# Mutating a nanobody against a Kurthia GRAM domain protein

The target is a GRAM domain protein from Kurthia: MENTTSISTHLHAFLNKNERVQVQLVGNFAYVHAETKGTLFATNERICFYAHDDSAFLTFDYYEIDAVILHPDEVIFYNQGERHILSDIEQGNVEEFNQFVIDRMQIKS

The starting nanobody, numbered sequentially along its chain: QVQLQESGGGLVQAGGSLRLSCAASGRTYGIELMGWFRKAPGKEREFVAAIRSIDGDTYYADSVKGRFAFSRDNAKNTVYLQMNSLKPEDTAVYYCVAYPRENGRGSSTLFITYWGQGTQVTVSS

Predicted structure:
């Protein structure tokens, strides 16, 4: 498993040329049929999740995020009616992440 | 589903070269990224290289930059890893990976990693 601080080199291959990671959290994320540990990033264009076991990468464009639900210990957002949760957060600042996402949602229109 | 078949591994002396191949079959449309990982005994699996489908841009781990070159032949759904100036520390099982675009929950985009079976590269000193 790659070290979480070094995964950014691998992830540049998924990102657009002008896209930059701005804020990130490490925690457990539910996707498809599983909950897995990984890094949730917010970039200037979208939210992304990279599973630390290298099993998956997910993206959520800001234009398609319906809501962010403020919670002190979890990140909770809705994307086209589906709820997504990052829980058991062990690295990163939840308030900073949420504020960044909310600001980006308000810029896009 | 995507199936990946690696080939080209083997035993080589330090300073030598090998070329790995990875042929993709099955569902091959919508693959936005292909890459290589490697796993050596006693070490964690590590990223080696990736190539983007849309523009052919390549990405390399620092440990292989300048020695490895990743390329692709779109007509044959095959990618190649040219490995030059090989060192004993390059000894590992090398895995080809593919990242087809899929629809996740809601309107998310999902890339499930598809793995080849691996090919052994052994570099003797």
């Amino acid at each position: 498993m790659e070290n979480t601080t070094s995964i950014s080199t691998h992830l540049h291959a998924f990102l657009n040329k002008n896209e930059r990671v701005q804020v990130q959290l490490v925690g457990n994320f539910a996707y498809v049929h599983a909950e897995t540990k990984g890094t949730l990033f917010a970039t200037n264009e979208r939210i992304c999740f990279y599973a630390h076991d290298d099993s998956a990468f997910l993206t959520f464009d800001y234009y398609e995020i319906d809501a962010v639900i403020l919670h002190p210990d979890e990140v909770i957002f809705y994307n086209q009616g589906e709820r997504h949760i990052l829980s058991d957060i062990e690295q990163g600042n939840v308030e900073e992440f949420n504020q960044f996402v909310i600001d980006r949602m308000q810029i896009k229109s | 589903q995507v199936q990946l078949q690696e080939s080209g591994g083997g035993l080589v002396q330090a300073g030598g070269s090998l070329r790995l191949s990875c042929a993709a079959s099955g569902r091959t449309y919508g693959i936005e990224l292909m890459g290589w990982f490697r796993k050596a005994p006693g070490k964690e699996r590590e990223f080696v290289a990736a190539i983007r489908s849309i523009d052919g841009d390549t990405y390399y781990a620092d440990s292989v930059k300048g020695r490895f070159a990743f390329s692709r032949d779109n007509a044959k759904n095959t990618v190649y890893l040219q490995m030059n100036s090989l060192k004993p520390e390059d000894t590992a099982v090398y895995y080809c990976v593919a990242y087809p675009r899929e629809n996740g929950r809601g309107s998310s985009t999902l890339f499930i990693t598809y793995w080849g079976q691996g090919t052994q590269v052994t570099v003797s000193s």

All structures and binding effects here are computed predictions, not experimental measurements.

## Y59A and T109V

In the starting nanobody, our first reference, CDR2 Tyr59 rests against target His12 and Ala13, while CDR3 Thr109 pairs backbone to backbone with target Thr59. With both mutated, predicted binding is essentially unchanged, and the reference stays. Ala59 only grazes target Ala13, suggesting that the ring is dispensable. Val109 keeps the backbone hydrogen bond, which needs no side-chain hydroxyl.

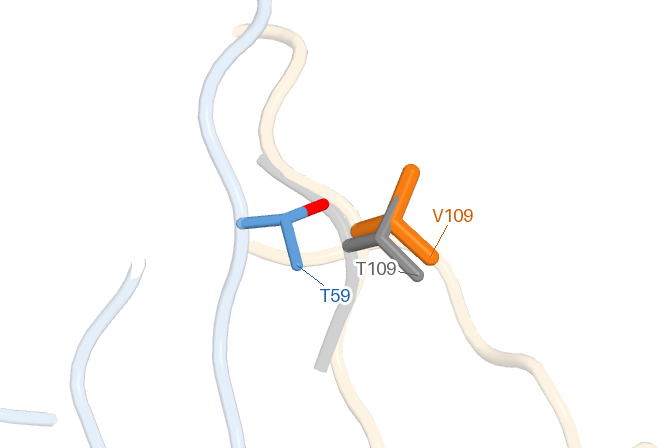
T109V beside target Thr59, with the old side chain gray, the new one orange and target residues blue. The close-ups each come from a single predicted structure, whose polar contacts are dashed; the discussion ignores those that don't recur across predictions.

## L110V and F111V

Two CDR3 residues shrink: Leu110, which lies against target Leu58, and Phe111, which contacts target Phe14 and Phe57 and pairs with the latter's backbone. The candidate is predicted to bind far more weakly and is dropped. No reliable pose emerges, but valine may be too short to reach these hydrophobic partners.

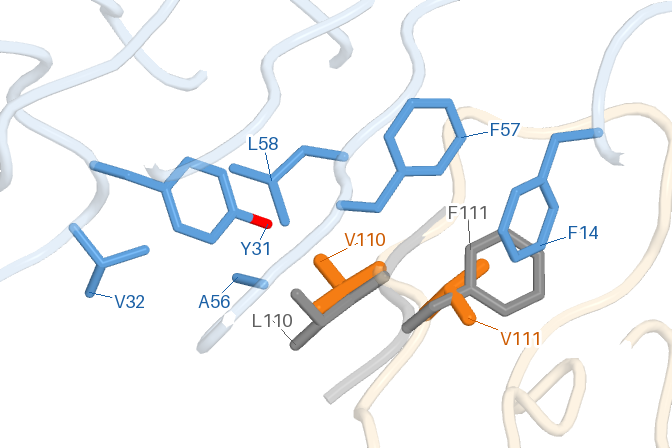
L110V and F111V near target Phe14, Phe57 and Leu58.

## Y99I and F111M

Binder Tyr99 hydrogen-bonds to target His10 and shares target Phe14 with binder Phe111. Replacing both rings is expected to reduce affinity sharply, so neither mutation is kept. The complex cannot be modelled with confidence. Losing both aromatics around target Phe14 is a plausible cause, though their effects cannot be separated.

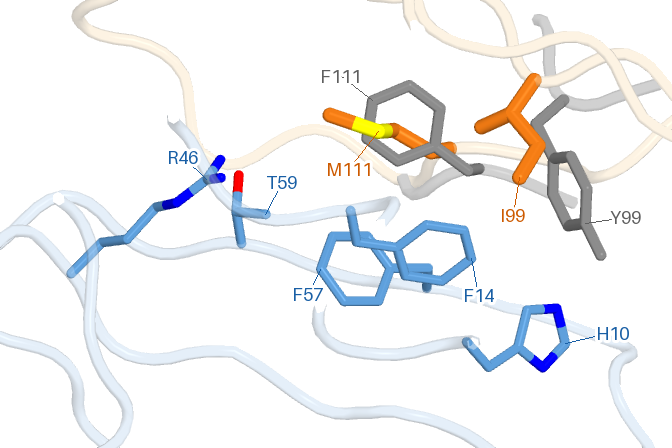
Y99I and F111M near target His10, Phe14 and Phe57.

## R105S and T109Y

Binder Arg105 forms a salt bridge with target Glu82, leans on His84 and bonds to the Arg83 backbone; binder Thr109 pairs with target Thr59. This candidate underperforms in silico and is set aside. Tyr109 adds packing on target Thr59, but Ser105 finds no stable partner. The loop also shifts, with binder Ser108 trading target Phe60 and Asn79 for Glu64. The losses apparently outweigh the gains.

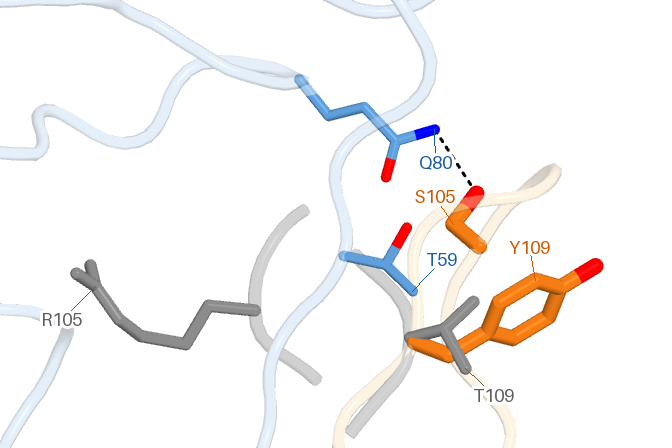
R105S and T109Y with target Thr59 and Gln80, the old binder overlaid on the new pose.

## L110A and I112L

In CDR3, Leu110 contacts target Leu58, while Ile112 only brushes target Ser55 and Ala56. The mutant is predicted to bind more tightly and becomes the reference. Neither new residue touches much, but the loop resettles. Binder Gly106 bonds through its backbone to target His84, Ser107 meets target Phe60, and Ser108 pairs with the target Thr59 backbone. This fit may more than repay the lost contacts, which include Arg105's salt bridge.

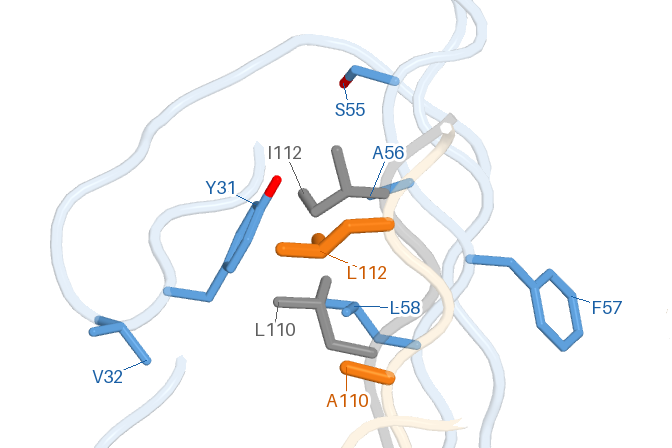
L110A and I112L along target Ser55, Ala56, Phe57 and Leu58.

## R105S and F111V

Binder Arg105 now merely skims target Val32, whereas Phe111 still sits against target Phe14 and Phe57. Mutating both is predicted to weaken binding greatly, and the reference stands. There is no trustworthy pose, but F111V has now appeared in two severe losses, suggesting that valine fills this site poorly.

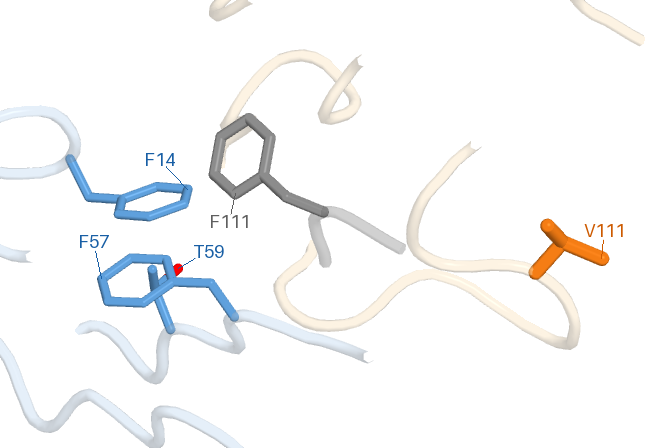
F111V near target Phe14, Phe57 and Thr59, the variant overlaid on the earlier design's pose.

## Y99W and S108A

Binder Tyr99 touches target Phe14. Binder Ser108 pairs with target Thr59, lies against Phe60 and Asp61, and hydrogen-bonds to Glu64 and the Asp61 backbone. The candidate is predicted to bind more weakly and is not kept. Trp99 preserves its contact, but Ala108 retains only target Phe60, and neighboring loop contacts disappear. The missing serine hydroxyl is the likelier cause.

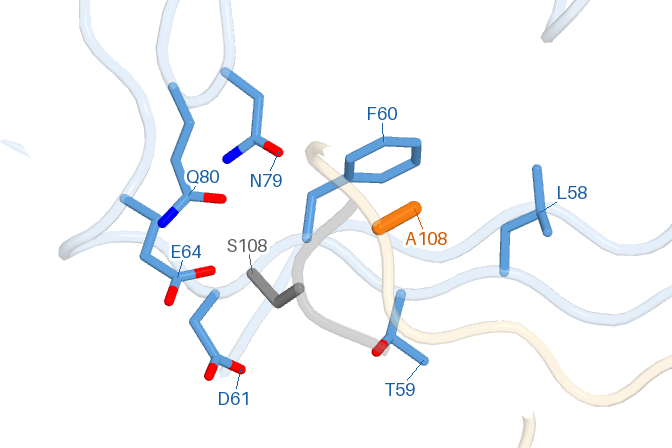
S108A among target Thr59, Phe60, Asp61 and Glu64.

## R52G and S108A

The same change to binder Ser108 is paired with removal of CDR2 Arg52's side chain, which hydrogen-bonds to the target backbone at Ala13 and Leu15. The pair underperforms badly in silico and is discarded. Gly52 makes no lasting contact, and Ala108 repeats its earlier losses. The steeper fall suggests that Arg52 matters, although glycine could also loosen CDR2.

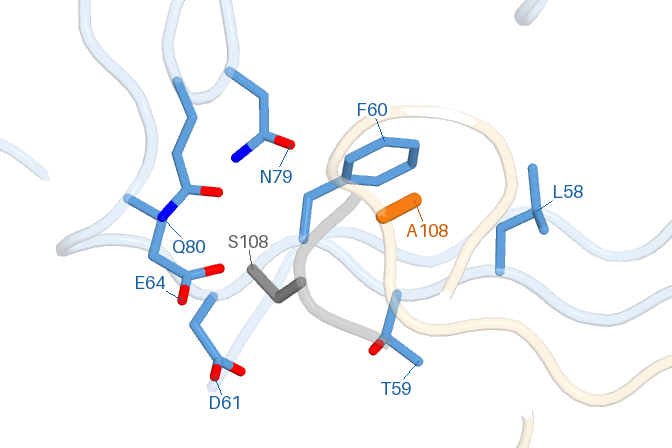
S108A with target Thr59, Phe60, Asp61, Glu64 and Asn79.

## S108A and T109H

Binder Ser108 and Thr109 both pair with target Thr59, and the serine also bonds to target Asp61 and Glu64. These mutations are expected to reduce affinity, leaving the reference in place. His109 keeps its backbone pairing and picks up target Glu64, but that seemingly cannot replace the serine's network, as Ala108 again holds only target Phe60.

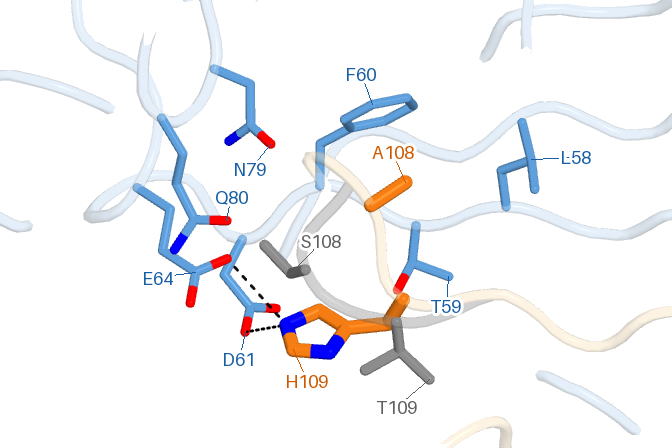
S108A and T109H near target Thr59, Phe60 and Glu64.

## E32A, L33V, Y99W and G104Y

In CDR1, Glu32 has no stable partner and Leu33 contacts target Ala13 and Phe14. In CDR3, Tyr99 also meets target Phe14, and Gly104 grazes target Gln80. The combination outperforms the reference in silico, and all four mutations carry forward.

Val33 and Trp99 keep the same partners, while Ala32 and Tyr104 make no consistent contact. Elsewhere, binder Asp55 and Asp57 gain salt bridges to target Lys17, and Arg105 returns to target Glu82. A subtle repositioning may explain the gain, but no single mutation can claim it.

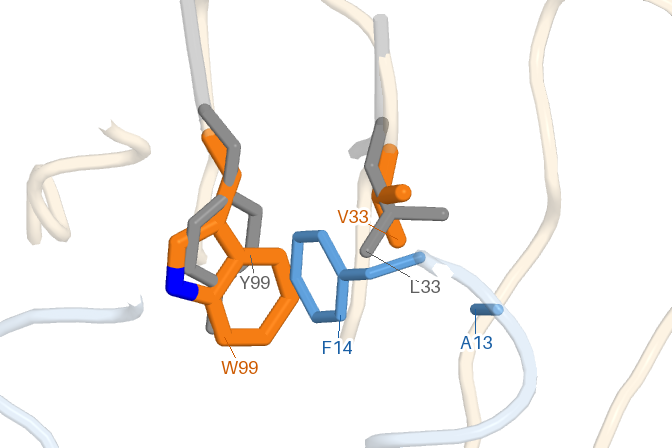
L33V and Y99W beside target Ala13 and Phe14.

## Y59E, W99I, R105L and S107T

Binder Tyr59 lies on target His12 and Ala13, Trp99 on target Phe14 and Ser107 on target Phe60, while Arg105 pairs with the charge of target Glu82. Changing all four is predicted to weaken binding severely, so none is retained. Without a dependable pose the cause is uncertain, but two rings and a salt bridge vanish together, and isoleucine at 99 again accompanies a large loss.

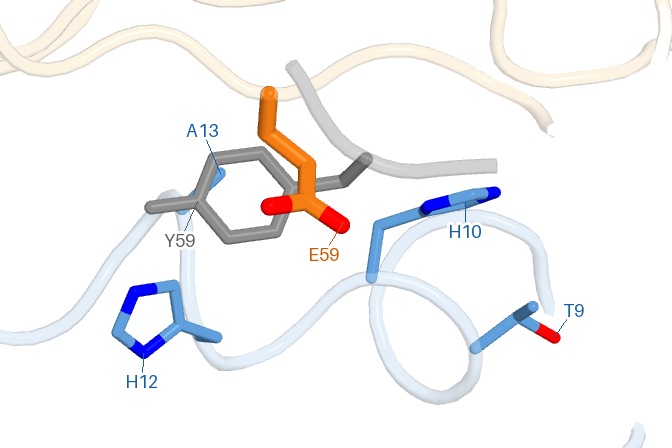
Y59E near target Thr9, His10, His12 and Ala13.

## S107G and S108P

Both binder serines touch target Phe60, and Ser108 also bonds to target Thr59, Asp61 and Glu64. This candidate is predicted to bind more weakly and is dropped. Gly107 only brushes target Asn79 and Gln80, Pro108 keeps just target Phe60, and Arg105 loses its salt bridge. Proline has neither a hydroxyl nor a backbone NH, which probably explains its missing hydrogen bonds.

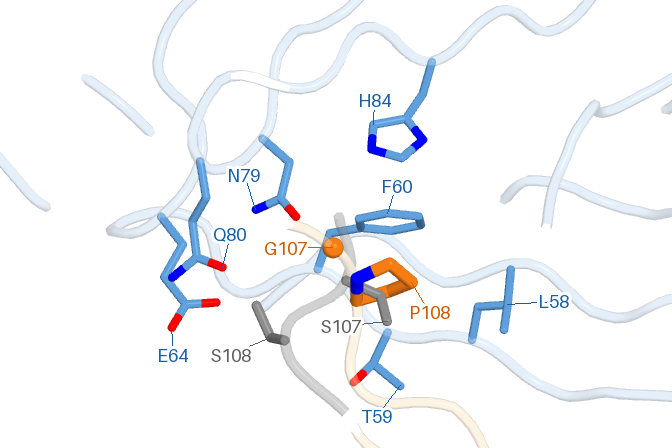
S107G and S108P near target Thr59, Phe60, Asn79 and Gln80.

## F111L and T113S

Binder Phe111 sits against target Phe14 and Phe57, and Thr113 hydrogen-bonds to the target backbone at Asp54 and Ser55. These mutations are expected to enhance affinity, and the candidate becomes the reference. Both new residues keep the old contacts, while binder Arg52 gains a bond to the target His12 backbone and Thr109 settles against target Thr59. Leucine reaches farther than valine and serine preserves the hydroxyl, which may be why they fit. Which one drives the gain is unresolved.

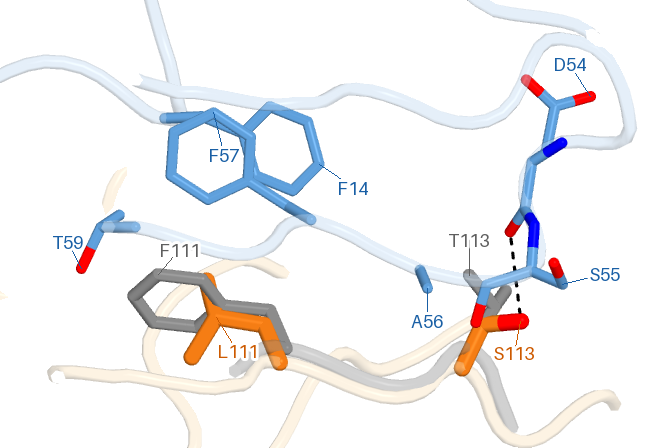
F111L and T113S with target Phe14, Asp54, Ser55 and Phe57.

## S53L and S107G

CDR2 Ser53 has no regular partner, while CDR3 Ser107 touches target Phe60 and bonds through its backbone to target Gln80. The candidate underperforms in silico, and the reference holds. Leu53 remains unengaged, Gly107 makes only glancing contacts, and binder Tyr104 moves from target Tyr31 and Val32, its partners in the reference, to Phe60 and His84. Glycine may make the loop too flexible.

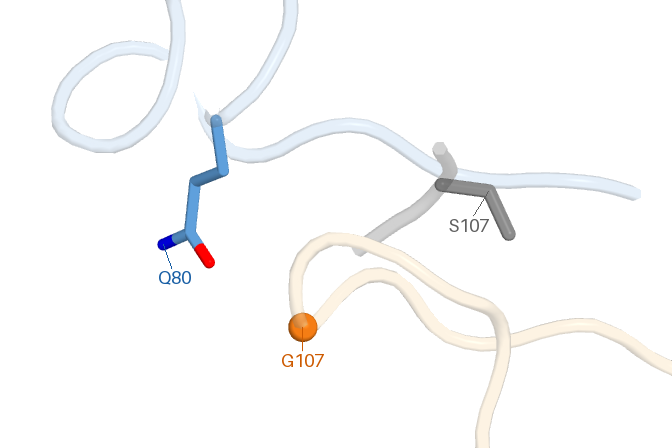
S107G beside target Gln80, the old binder overlaid on the new pose.

## V33F, R52Y, W99R and G106T

Binder Val33, Arg52 and Trp99 gather around the target stretch from His12 to Leu15, while the Gly106 backbone bonds to target Asn79 and His84. The mutant is predicted to bind far more weakly and is rejected. No convincing pose is found. Crowding at 33, lost bonds at 52, a charge beside target Phe14 and strain at binder position 106 are all possible causes.

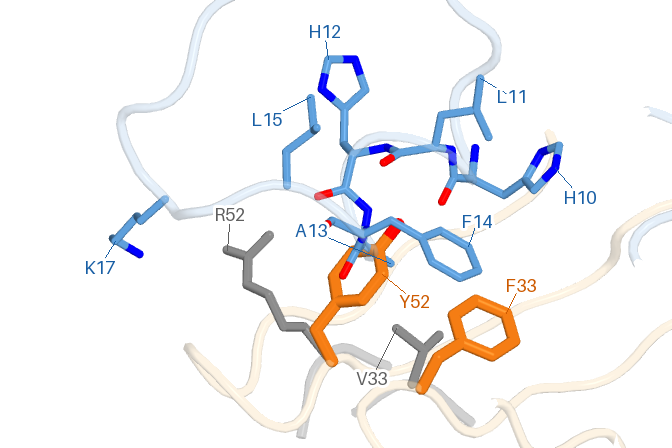
V33F and R52Y near target His12, Ala13, Phe14 and Leu15, the variant overlaid on the earlier design's pose.

## G106F and S108Q

Binder Gly106 bonds to target Asn79 and His84, and Ser108 to target Thr59, Asp61 and Glu64. Enlarging both is expected to reduce affinity, so neither change is adopted. Phe106 finds target Glu82 but loses the glycine's bonds, and Gln108 scarcely reaches target Gln80. This turn appears to need small residues to lie close to the target.

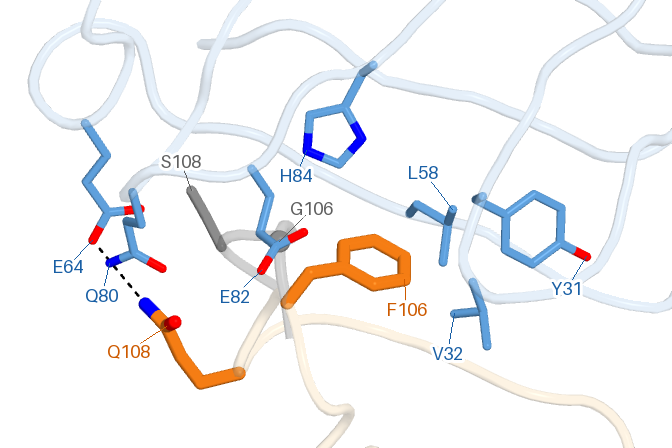
G106F and S108Q near target Glu64, Gln80, Glu82 and His84, the old binder overlaid on the new pose.

## D55H and T109I

Binder Asp55 now only grazes target Lys17, while Thr109 lies against target Thr59 and bonds to it through the backbone. Predicted affinity stays about level, and the reference is kept. His55 has no stable contact, and Ile109 reproduces the threonine's interactions, again suggesting that position 109 works mainly through its backbone.

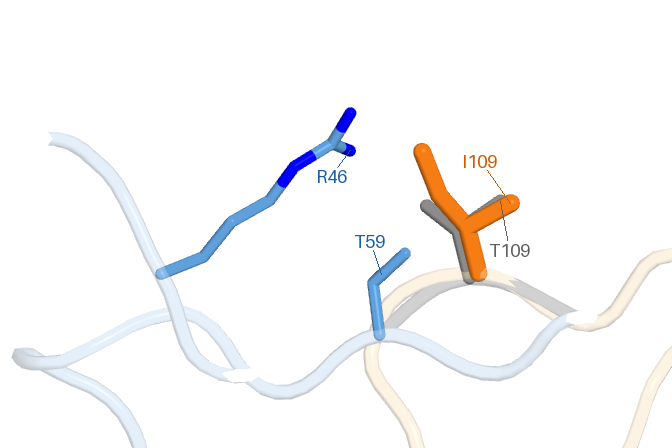
T109I near target Arg46 and Thr59.

## D57Y and Y59V

In CDR2, Asp57 forms a salt bridge with target Lys17, and Tyr59 covers target His12 and Ala13. The candidate performs much like the reference in silico and does not replace it. Tyr57 takes over target His12 while Val59 meets target His10, so new packing may offset the lost salt bridge.

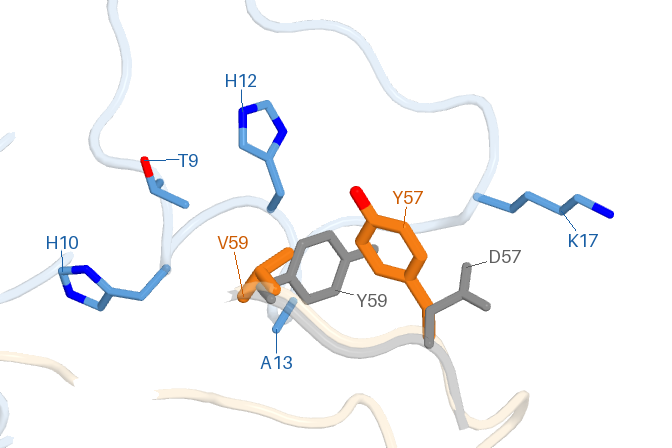
D57Y and Y59V near target His10, His12, Ala13 and Lys17.

## D55P, S107R, T109S and S113E

Binder Asp55 skims target Lys17, Ser107 meets target Phe60 and Gln80, Thr109 pairs with target Thr59, and Ser113 bonds to the backbone of target Asp54 and Ser55. Together the mutations are predicted to weaken binding greatly and are discarded. The pose is too uncertain to interpret, but Glu113 could be repelled by target Asp54, and Arg107 could crowd the turn.

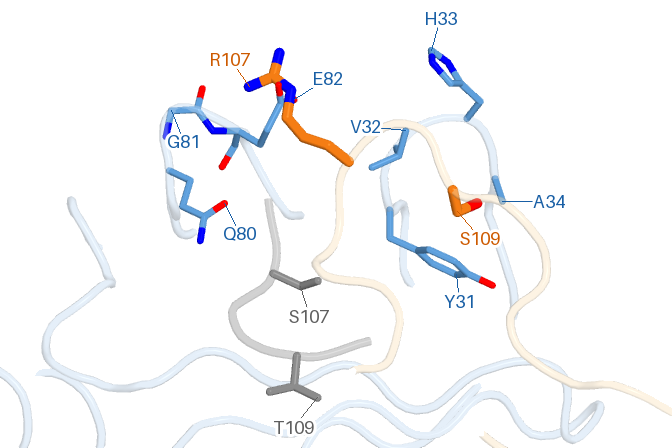
S107R and T109S with target Tyr31, Val32, Gln80 and Glu82, the variant overlaid on the earlier design's pose.

## The resulting design and what the target wants

The best design carries E32A, L33V, Y99W, G104Y, L110A, F111L, I112L and T113S. It is predicted to bind far more tightly than the start, with a confidently modelled interface.

Its sequence: QVQLQESGGGLVQAGGSLRLSCAASGRTYGIAVMGWFRKAPGKEREFVAAIRSIDGDTYYADSVKGRFAFSRDNAKNTVYLQMNSLKPEDTAVYYCVAWPRENYRGSSTALLSYWGQGTQVTVSS

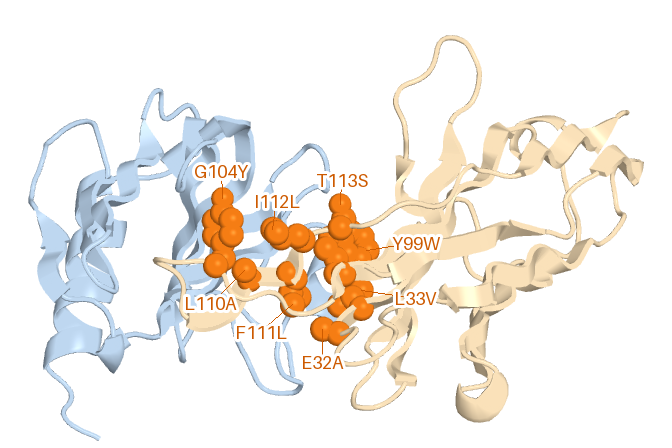
The final complex, target pale blue and binder pale orange, with side chains that differ from the start as orange spheres.

The predictions favor a CDR3 that runs along target residues Ser55 to Thr59, pairing backbones through binder positions 108, 109, 111 and 113. They favor a small hydroxyl side chain at 113 and a compact turn of Gly106, Ser107 and Ser108, the last bonding to target Asp61 and Glu64. Binder position 110 can be as small as alanine.

Around target Phe14, the preferred binder residues are hydrophobic: valine or leucine at 33, an aromatic at 99, and leucine or phenylalanine at 111. Binder Arg52 holds the nearby target backbone, while Arg105 and the untested framework Arg45 pair with target Glu82 and Asp54, respectively. Binder positions 55, 57, 59 and 109 tolerate some substitution.

The predictions argue against replacing Ser108, putting glycine at 107 or bulk at 106, shortening 111 to valine, and removing the ring at 99 or the arginine at 52. Because every candidate combines mutations, each of these preferences is an inference from recurring patterns.